# Fitting an antibody Fv to an Lrp/AsnC family regulator

The surface this binder covers consists mainly of two helices and their adjoining loops on an Lrp/AsnC family transcriptional regulator from Thermofilum sp. One helix presents acidic side chains and follows a loop bearing an arginine. The other runs into a loop bearing a glutamine.

Target sequence: MKRYVLAFVLANIRTGMEYDVISEVKKIDGVKEAYITYGAWDAIIRVEVSSLSELDKVVTMIRSIQGVEYTTTLVGV

Starting Fv: VH: EVQLEQSGAELMKPGASVKISCKATGYTFTHYSIEWIKQRPGHSLEWIGEIAPRDGKTYYNEKVKGKVTFTADASSNTAYMQLSSLTSEDSAVYYCARPDGGLAYWGQGTTLTVSS VL: DIELTQSPATLSVTPGDSVSLSCRASQSIGYSLHWYQQKSHESPRLLIKYASTRISGIPSRFSGSGSGTDFTLSINSVETEDFGVYFCQQGYSTPLTFGGGTKLDIK

In silico complex, binder last:
Amino acid sequence: MKRYVLAFVLANIRTGMEYDVISEVKKIDGVKEAYITYGAWDAIIRVEVSSLSELDKVVTMIRSIQGVEYTTTLVGV
Amino acid sequence: EVQLEQSGAELMKPGASVKISCKATGYTFTHYSIEWIKQRPGHSLEWIGEIAPRDGKTYYNEKVKGKVTFTADASSNTAYMQLSSLTSEDSAVYYCARPDGGLAYWGQGTTLTVSS
Amino acid sequence: DIELTQSPATLSVTPGDSVSLSCRASQSIGYSLHWYQQKSHESPRLLIKYASTRISGIPSRFSGSGSGTDFTLSINSVETEDFGVYFCQQGYSTPLTFGGGTKLDIK
Repeated sequence: MKRYVLAFVLANIRTGMEYDVISEVKKIDGVKEAYITYGAWDAIIRVEVSSLSELDKVVTMIRSIQGVEYTTTLVGV
Repeated sequence: EVQLEQSGAELMKPGASVKISCKATGYTFTHYSIEWIKQRPGHSLEWIGEIAPRDGKTYYNEKVKGKVTFTADASSNTAYMQLSSLTSEDSAVYYCARPDGGLAYWGQGTTLTVSS
Repeated sequence: DIELTQSPATLSVTPGDSVSLSCRASQSIGYSLHWYQQKSHESPRLLIKYASTRISGIPSRFSGSGSGTDFTLSINSVETEDFGVYFCQQGYSTPLTFGGGTKLDIK
């Protein structure tokens, strides 16, 4: 039986990079949705992966995108 | 097809100001930042800063603070970089570029020569 | 500022040789490392983004690897058209920075 890890990554994005960041994020395996948001965070990204180690890889890839300044991850239970 | 076309070479005297243009075609200009890069002969590339054309927000490398001003005109899809109080240290090729992950699209470069 | 150190400064090879170019970051940058080729009197050309993703149209003999602080650009079976200077660039944080370059000379 496969386990699925559901997570939401919240990101702050440098002004002017929003479309580039969202485009790059959507190319990452495990990313299911990504939206630009208003408020304290500039984007929300829904991630579904098979393990916590894969989640860490996805988060590292998101944080590596030019324009992504900060992230926090909310792991689903 | 994304293209960035820069204004032509400039020969300037010390103390003058110059304005270099970067006209964007093939994409929605207000959706992406324009990056500006300096390259002196035989040297690496130096990031000058960027402008977000949607609202005019700018970020400058601290090393060029007070030297450089970016503007953008959404009606003409053109970004501008103005260099003031020119010195021989400003002699370089200047590029505009647009990201697509890395800097995927580059202008042809504008050569600035400041004669001492 | 994040410093990128490229080595070697110059690399002279015979066409058909395989080579590796190094880029080392002064702090971890995750995968936020891009590789460019610049030929004489031309704009830089993006080859590899995010350490290992080859750009469409770039020959498969180019590949990138690494993460964190140590990154490598590999060219399998160098061709005469590969002559030029290769730069790495980090996109992790501002100011964006470039390495000093590796000049690839074809014998």

Every structure and outcome here is a computed prediction, with no binding experiment behind it. Binder residues are marked HC or LC for the heavy or light chain, and numbering runs sequentially along each chain instead of following an antibody scheme.

At the start, the HC loops mostly cover target R14 through D20, the LC loops lie over target T60 through I65, and both chains reach target Q66. Each variant is made from, and compared with, the best design so far, called the reference.

## The light chain beside target R63 and S64

What happens when LC Y92→F removes a hydroxyl from CDR-L3? Predicted binding is essentially unchanged, and the starting design remains the reference. Either ring only grazes target R63, so the hydroxyl appears to contribute little.

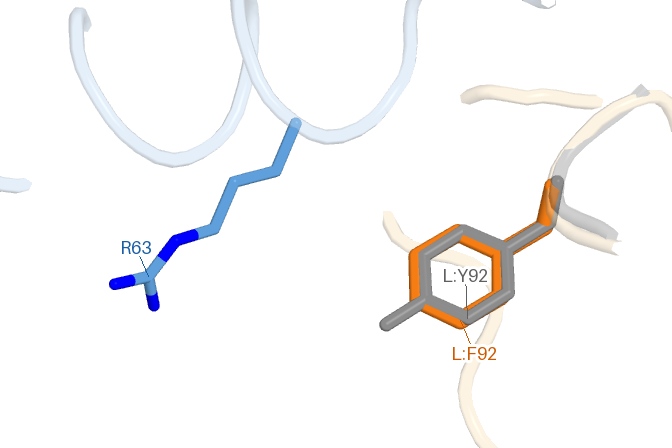
LC Y92→F beside target R63, with the old side chain in gray, the new one in orange and the target in blue. Dashes in these pictures mark polar contacts in a single prediction; only those that persist from model to model count as bonds in the text.

Does LC G30→Q, in CDR-L1, make a difference? It brings a large predicted loss, so glycine stays. The glycine lies at the fringe of target T60 and S64, while the glutamine variant cannot be placed reliably on the target. Space may be short, or the loop may need a backbone shape that glycine adopts most easily.

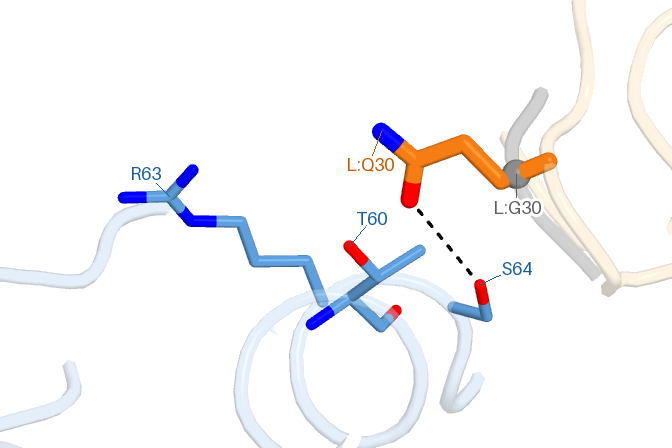
LC G30→Q with target T60, R63 and S64.

## The heavy chain over target M17 and D20

How does the design fare with HC Y32→S in CDR-H1? It is predicted to bind much more tightly, and becomes the reference. The tyrosine rests against target D20, whereas serine hydrogen-bonds to it, and HC R98 gains a salt bridge to the same aspartate. Removing the ring plausibly lets polar partners gather around a carboxylate that an aromatic surface serves poorly.

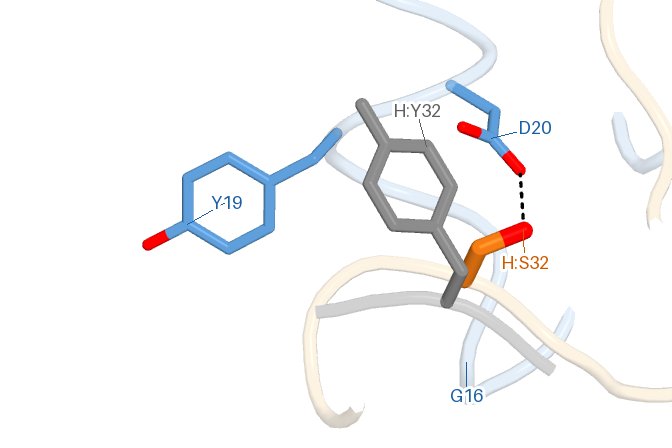
HC Y32→S with target G16, Y19 and D20.

And if HC P99→I replaces the proline in CDR-H3? The variant is about as likely to bind, by the model, and proline is kept. Both side chains lie against target M17, as suits their nonpolar character. Isoleucine also reaches target Q66, but that added contact brings no evident benefit.

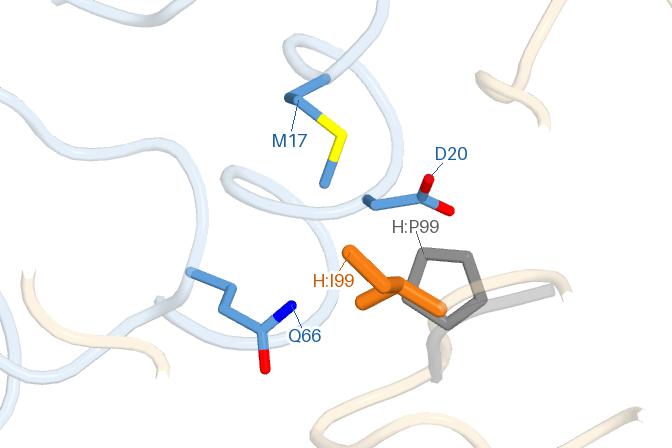
HC P99→I with target M17, D20 and Q66.

## The light chain at target M61 and R14

What does a larger ring do in CDR-L1, with LC Y31→W? It gives a predicted gain and is carried forward. Like tyrosine, tryptophan lies against target T60 and M61 while its backbone hydrogen-bonds to target S64. Elsewhere, the backbone of LC Y92 gains a hydrogen bond to target R63, and LC T94 settles against target R14. The broader indole may cover the helix better and adjust how the light chain sits.

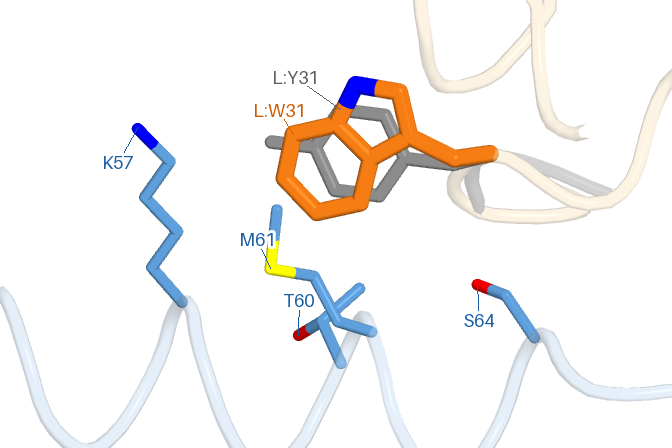
LC Y31→W with target K57, T60, M61 and S64.

How much does one methyl group matter, in LC T94→S on CDR-L3? This variant is predicted to bind more weakly, so threonine stays. Serine trades close packing with target R14 for a hydrogen bond. Meanwhile, HC E50 loses its packing with that arginine, and the hydrogen bonds from HC S33 and HC Y59 to the backbone of target G16 and T15, respectively, disappear. The methyl may help seat this target loop against the heavy chain.

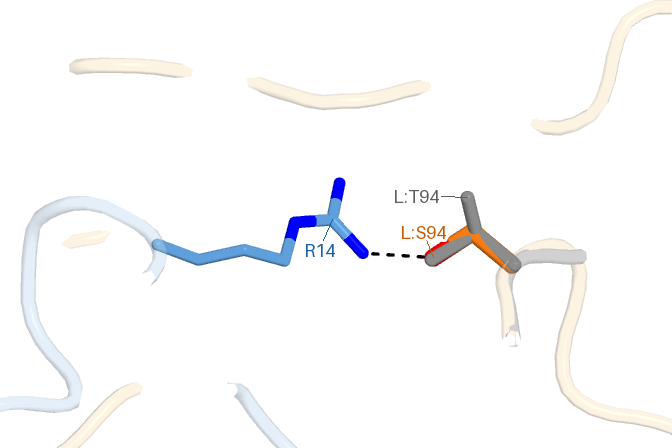
LC T94→S beside target R14.

## Along the two target helices

What follows from HC R98→I, at the base of CDR-H3? The design is far less likely to bind, by the model, and the reference stands. Arginine forms a salt bridge with target D20, which isoleucine cannot do. That may contribute, but the variant has no dependable bound structure, and a change in loop shape is also possible.

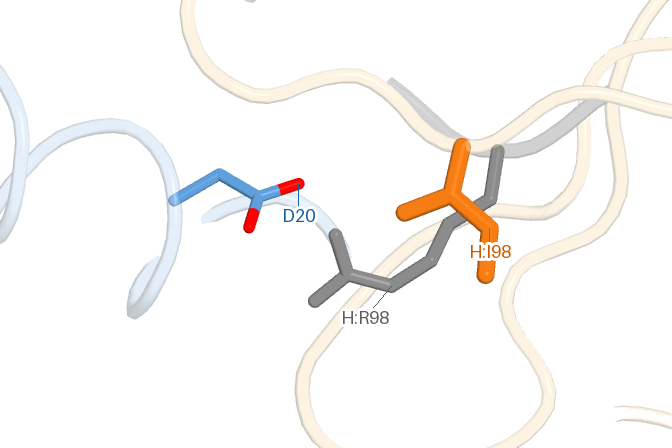
HC R98→I beside target D20.

What about a positive charge in CDR-L1, through LC G30→R? The predicted loss is large, and the substitution is dropped. Glycine's light touch on target T60 and S64 gives way to a complex too uncertain to interpret. Since neutral glutamine also fares badly, charge alone is an unlikely explanation.

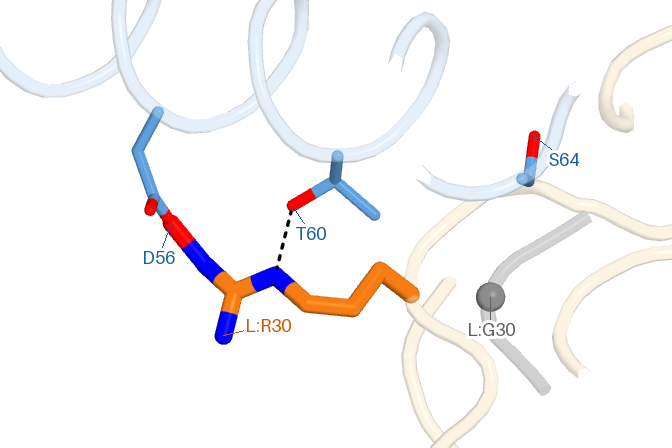
LC G30→R with target D56, T60 and S64.

Does CDR-H1 respond to HC S33→A? Predicted binding holds about level, and serine remains in the reference. Both residues hydrogen-bond to target G16 from backbone to backbone, an interaction that needs no side-chain hydroxyl.

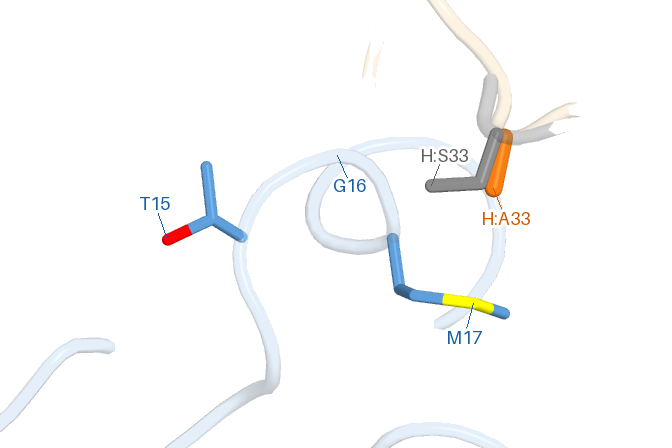
HC S33→A with target T15, G16 and M17.

How does a longer polar side chain sit in CDR-L1, with LC S32→Q? The variant is predicted to bind much more weakly and is set aside. Serine nestles against target S64 and hydrogen-bonds to its backbone, whereas glutamine yields no trustworthy arrangement. It can form hydrogen bonds too, but is probably too large for so close an approach.

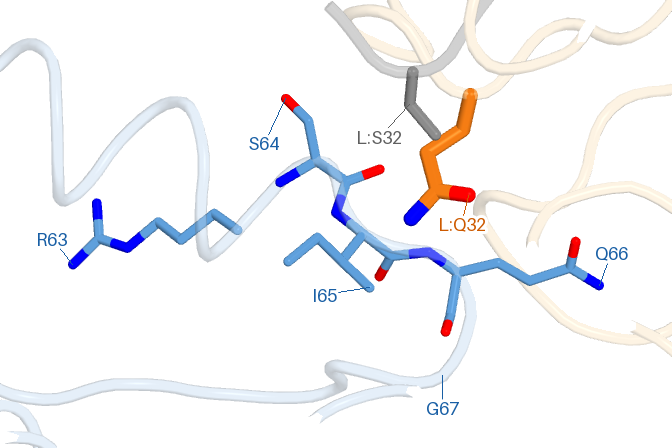
LC S32→Q with target R63 through G67.

And a small side chain in the same loop, LC G30→S? This is a large predicted loss, and glycine is retained. Where glycine skims target T60 and S64, serine leaves the binder's placement unresolved. Small, long and charged replacements all fare badly, suggesting a need for glycine's backbone freedom or for no side chain at all.

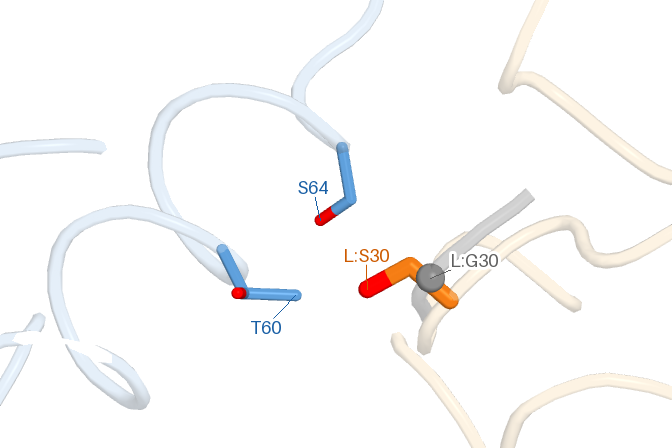
LC G30→S with target T60 and S64.

## CDR-H2 and the loop around target T15

What comes of HC R54→N in CDR-H2? By the model, the variant is much less likely to bind, so arginine stays. In the reference it forms a salt bridge with target E18, while asparagine merely brushes target G16. The shorter, neutral amide seems to lack both the reach and the charge for that pairing.

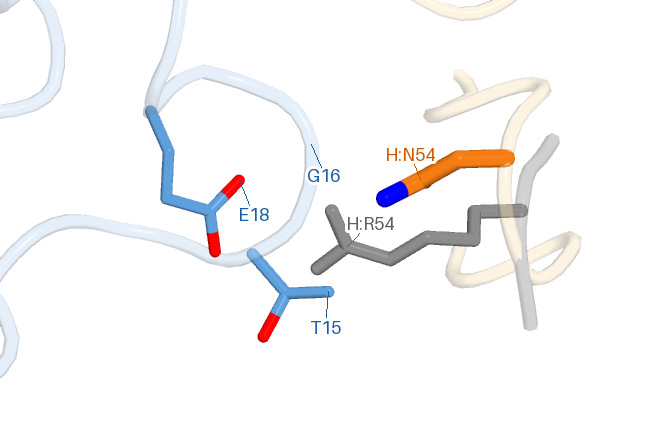
HC R54→N with target T15, G16 and E18.

How does tryptophan do in this loop, as HC Y59→W? It is predicted to bind far more weakly and is not kept. Tyrosine lies along target R14 and hydrogen-bonds to the backbone of target T15, but the tryptophan variant gives no reliable complex. Its bulkier ring lacks the hydroxyl and may be unable to fill both roles. The same exchange helps at LC 31, so its value depends on the surroundings.

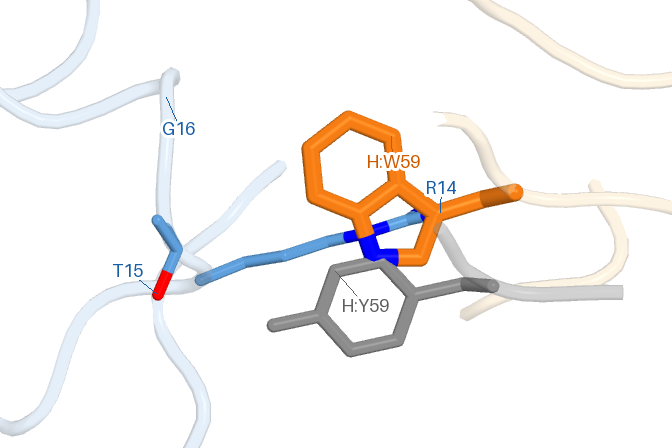
HC Y59→W with target R14, T15 and G16.

## Where the chains meet around target Q66

What if LC G91→Y puts an aromatic ring into CDR-L3? The result is a large predicted loss, leaving the reference unchanged. Glycine makes only glancing contact with target I65 and Q66, and with tyrosine the bound geometry is uncertain. The ring probably takes up room that the target loop needs.

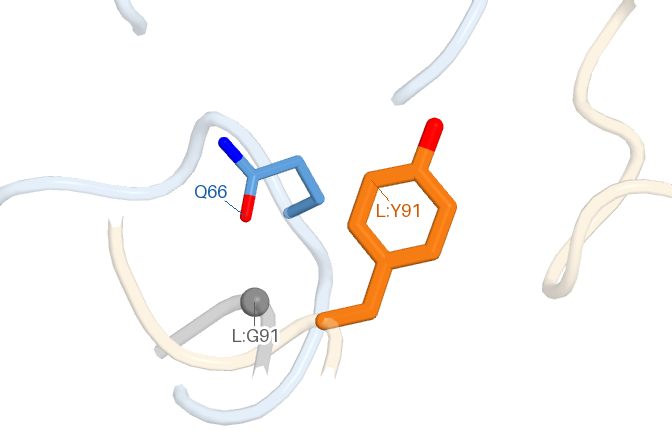
LC G91→Y beside target Q66.

What happens when HC E35→F swaps an acid for a ring at the end of CDR-H1? The variant is more likely to bind, by the model, and becomes the reference. Glutamate hydrogen-bonds to target Q66, whereas phenylalanine meets target M17, a good nonpolar partner. The backbone of HC G101 also gains hydrogen bonds to target D20 and Q66.

There are costs. HC S32 and HC R98 lose their bonds to target D20, HC D100 comes near that like charge, and LC L96 no longer rests against target Q66. The methionine contact and new backbone bonds plausibly outweigh these losses, though their separate shares are unknown.

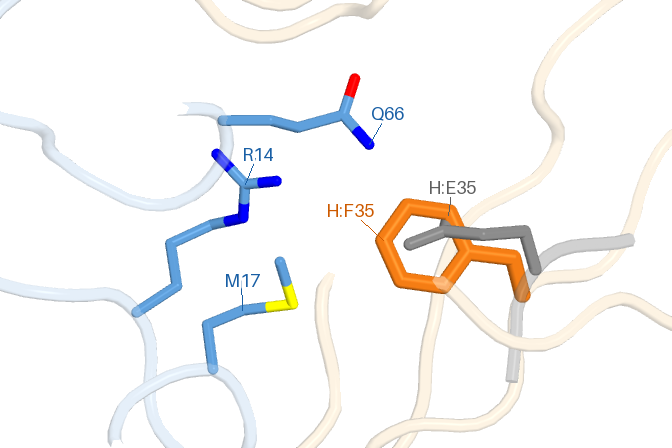
HC E35→F with target R14, M17 and Q66.

What does a nonpolar side chain do in CDR-L1, with LC S32→I? This variant is predicted to bind much more weakly, so serine stays. Isoleucine touches target S64 and Q66 but gives up serine's hydrogen bond. The backbone bonds from LC W31 to target S64 and from HC G101 to target Q66 also go, and LC Y50 exchanges its packing with target E24 for Q66. As with glutamine here, extra bulk seems to disturb a close fit.

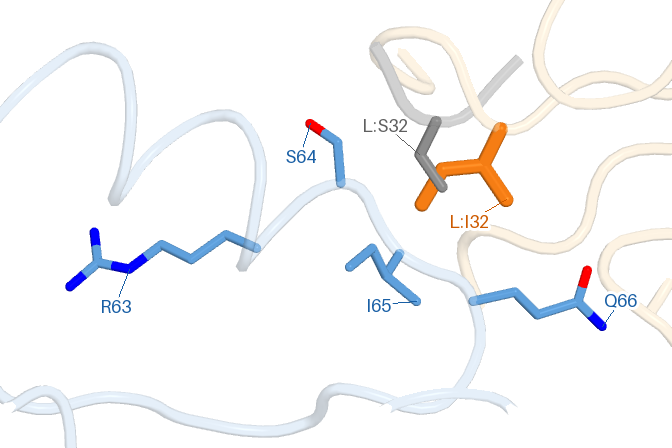
LC S32→I with target R63, S64, I65 and Q66.

And a shorter polar residue at the base of CDR-L3, LC Q89→T? It gives a predicted loss, and glutamine is kept. Glutamine hydrogen-bonds to target Q66, while threonine makes no lasting contact with the target, and HC G101 loses its bonds to target D20 and Q66.

In return, HC S32 and HC R98 regain their bonds to target D20, HC D100 is no longer close to that charge, and HC Y59 leans on target T15. These changes do not compensate, which suggests that the network around target Q66 matters more in this setting.

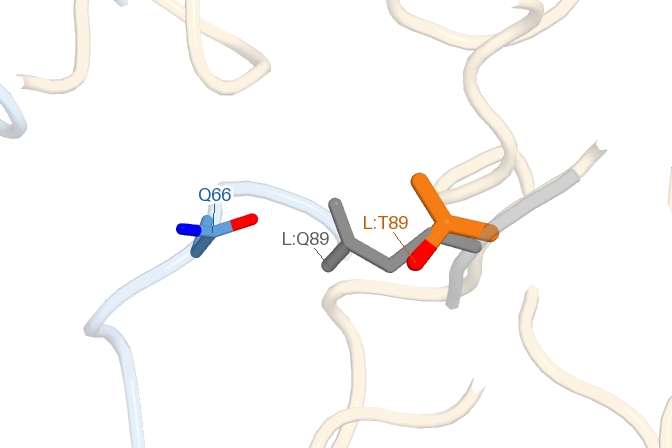
LC Q89→T beside target Q66.

## The whole interface

The best design carries HC Y32→S + HC E35→F + LC Y31→W. It is predicted to bind much more tightly than the starting Fv, and its interface is modelled with confidence.

Final Fv: VH: EVQLEQSGAELMKPGASVKISCKATGYTFTHSSIFWIKQRPGHSLEWIGEIAPRDGKTYYNEKVKGKVTFTADASSNTAYMQLSSLTSEDSAVYYCARPDGGLAYWGQGTTLTVSS VL: DIELTQSPATLSVTPGDSVSLSCRASQSIGWSLHWYQQKSHESPRLLIKYASTRISGIPSRFSGSGSGTDFTLSINSVETEDFGVYFCQQGYSTPLTFGGGTKLDIK

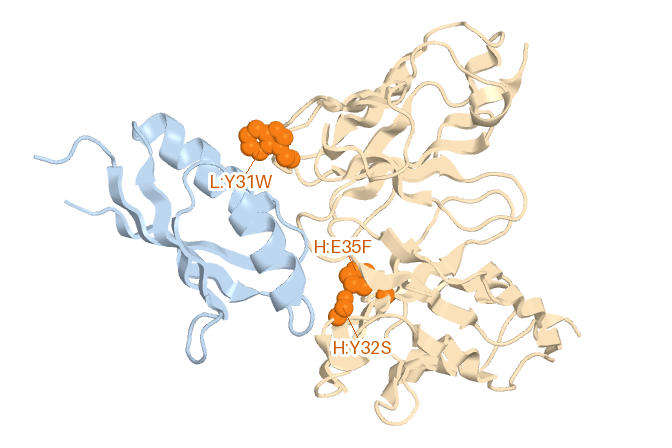
The final complex, with the target in pale blue, the binder in pale orange and the side chains of HC S32, HC F35 and LC W31 as orange spheres.

So what does this target want from a binder? The predictions favor aromatic side chains beside its methionines: tryptophan at LC 31 over target T60 and M61, and phenylalanine at HC 35 against target M17. Target Q66 is served by hydrogen bonds from LC Q89, LC H34 and the backbone of HC G101. Around target R14, they favor keeping tyrosine at HC 59 and threonine at LC 94, alongside the salt bridge from HC E50, which no variant tests.

Near the acidic helix, the predictions prefer serine to tyrosine at HC 32 and favor keeping the arginines at HC 54 and HC 98. These preferences come from designs without HC F35, and none of those residues is among the final design's main contacts. LC K49 pairs with target E24, while HC 33 and HC 99 tolerate the substitutions tried, as does LC 92.

Above all, the predictions argue against adding bulk where the light chain approaches target S64 through Q66. They favor glycine at LC 30 and LC 91, and a small, hydrogen-bonding serine at LC 32. A residue that hardly contacts the target is not necessarily free to change.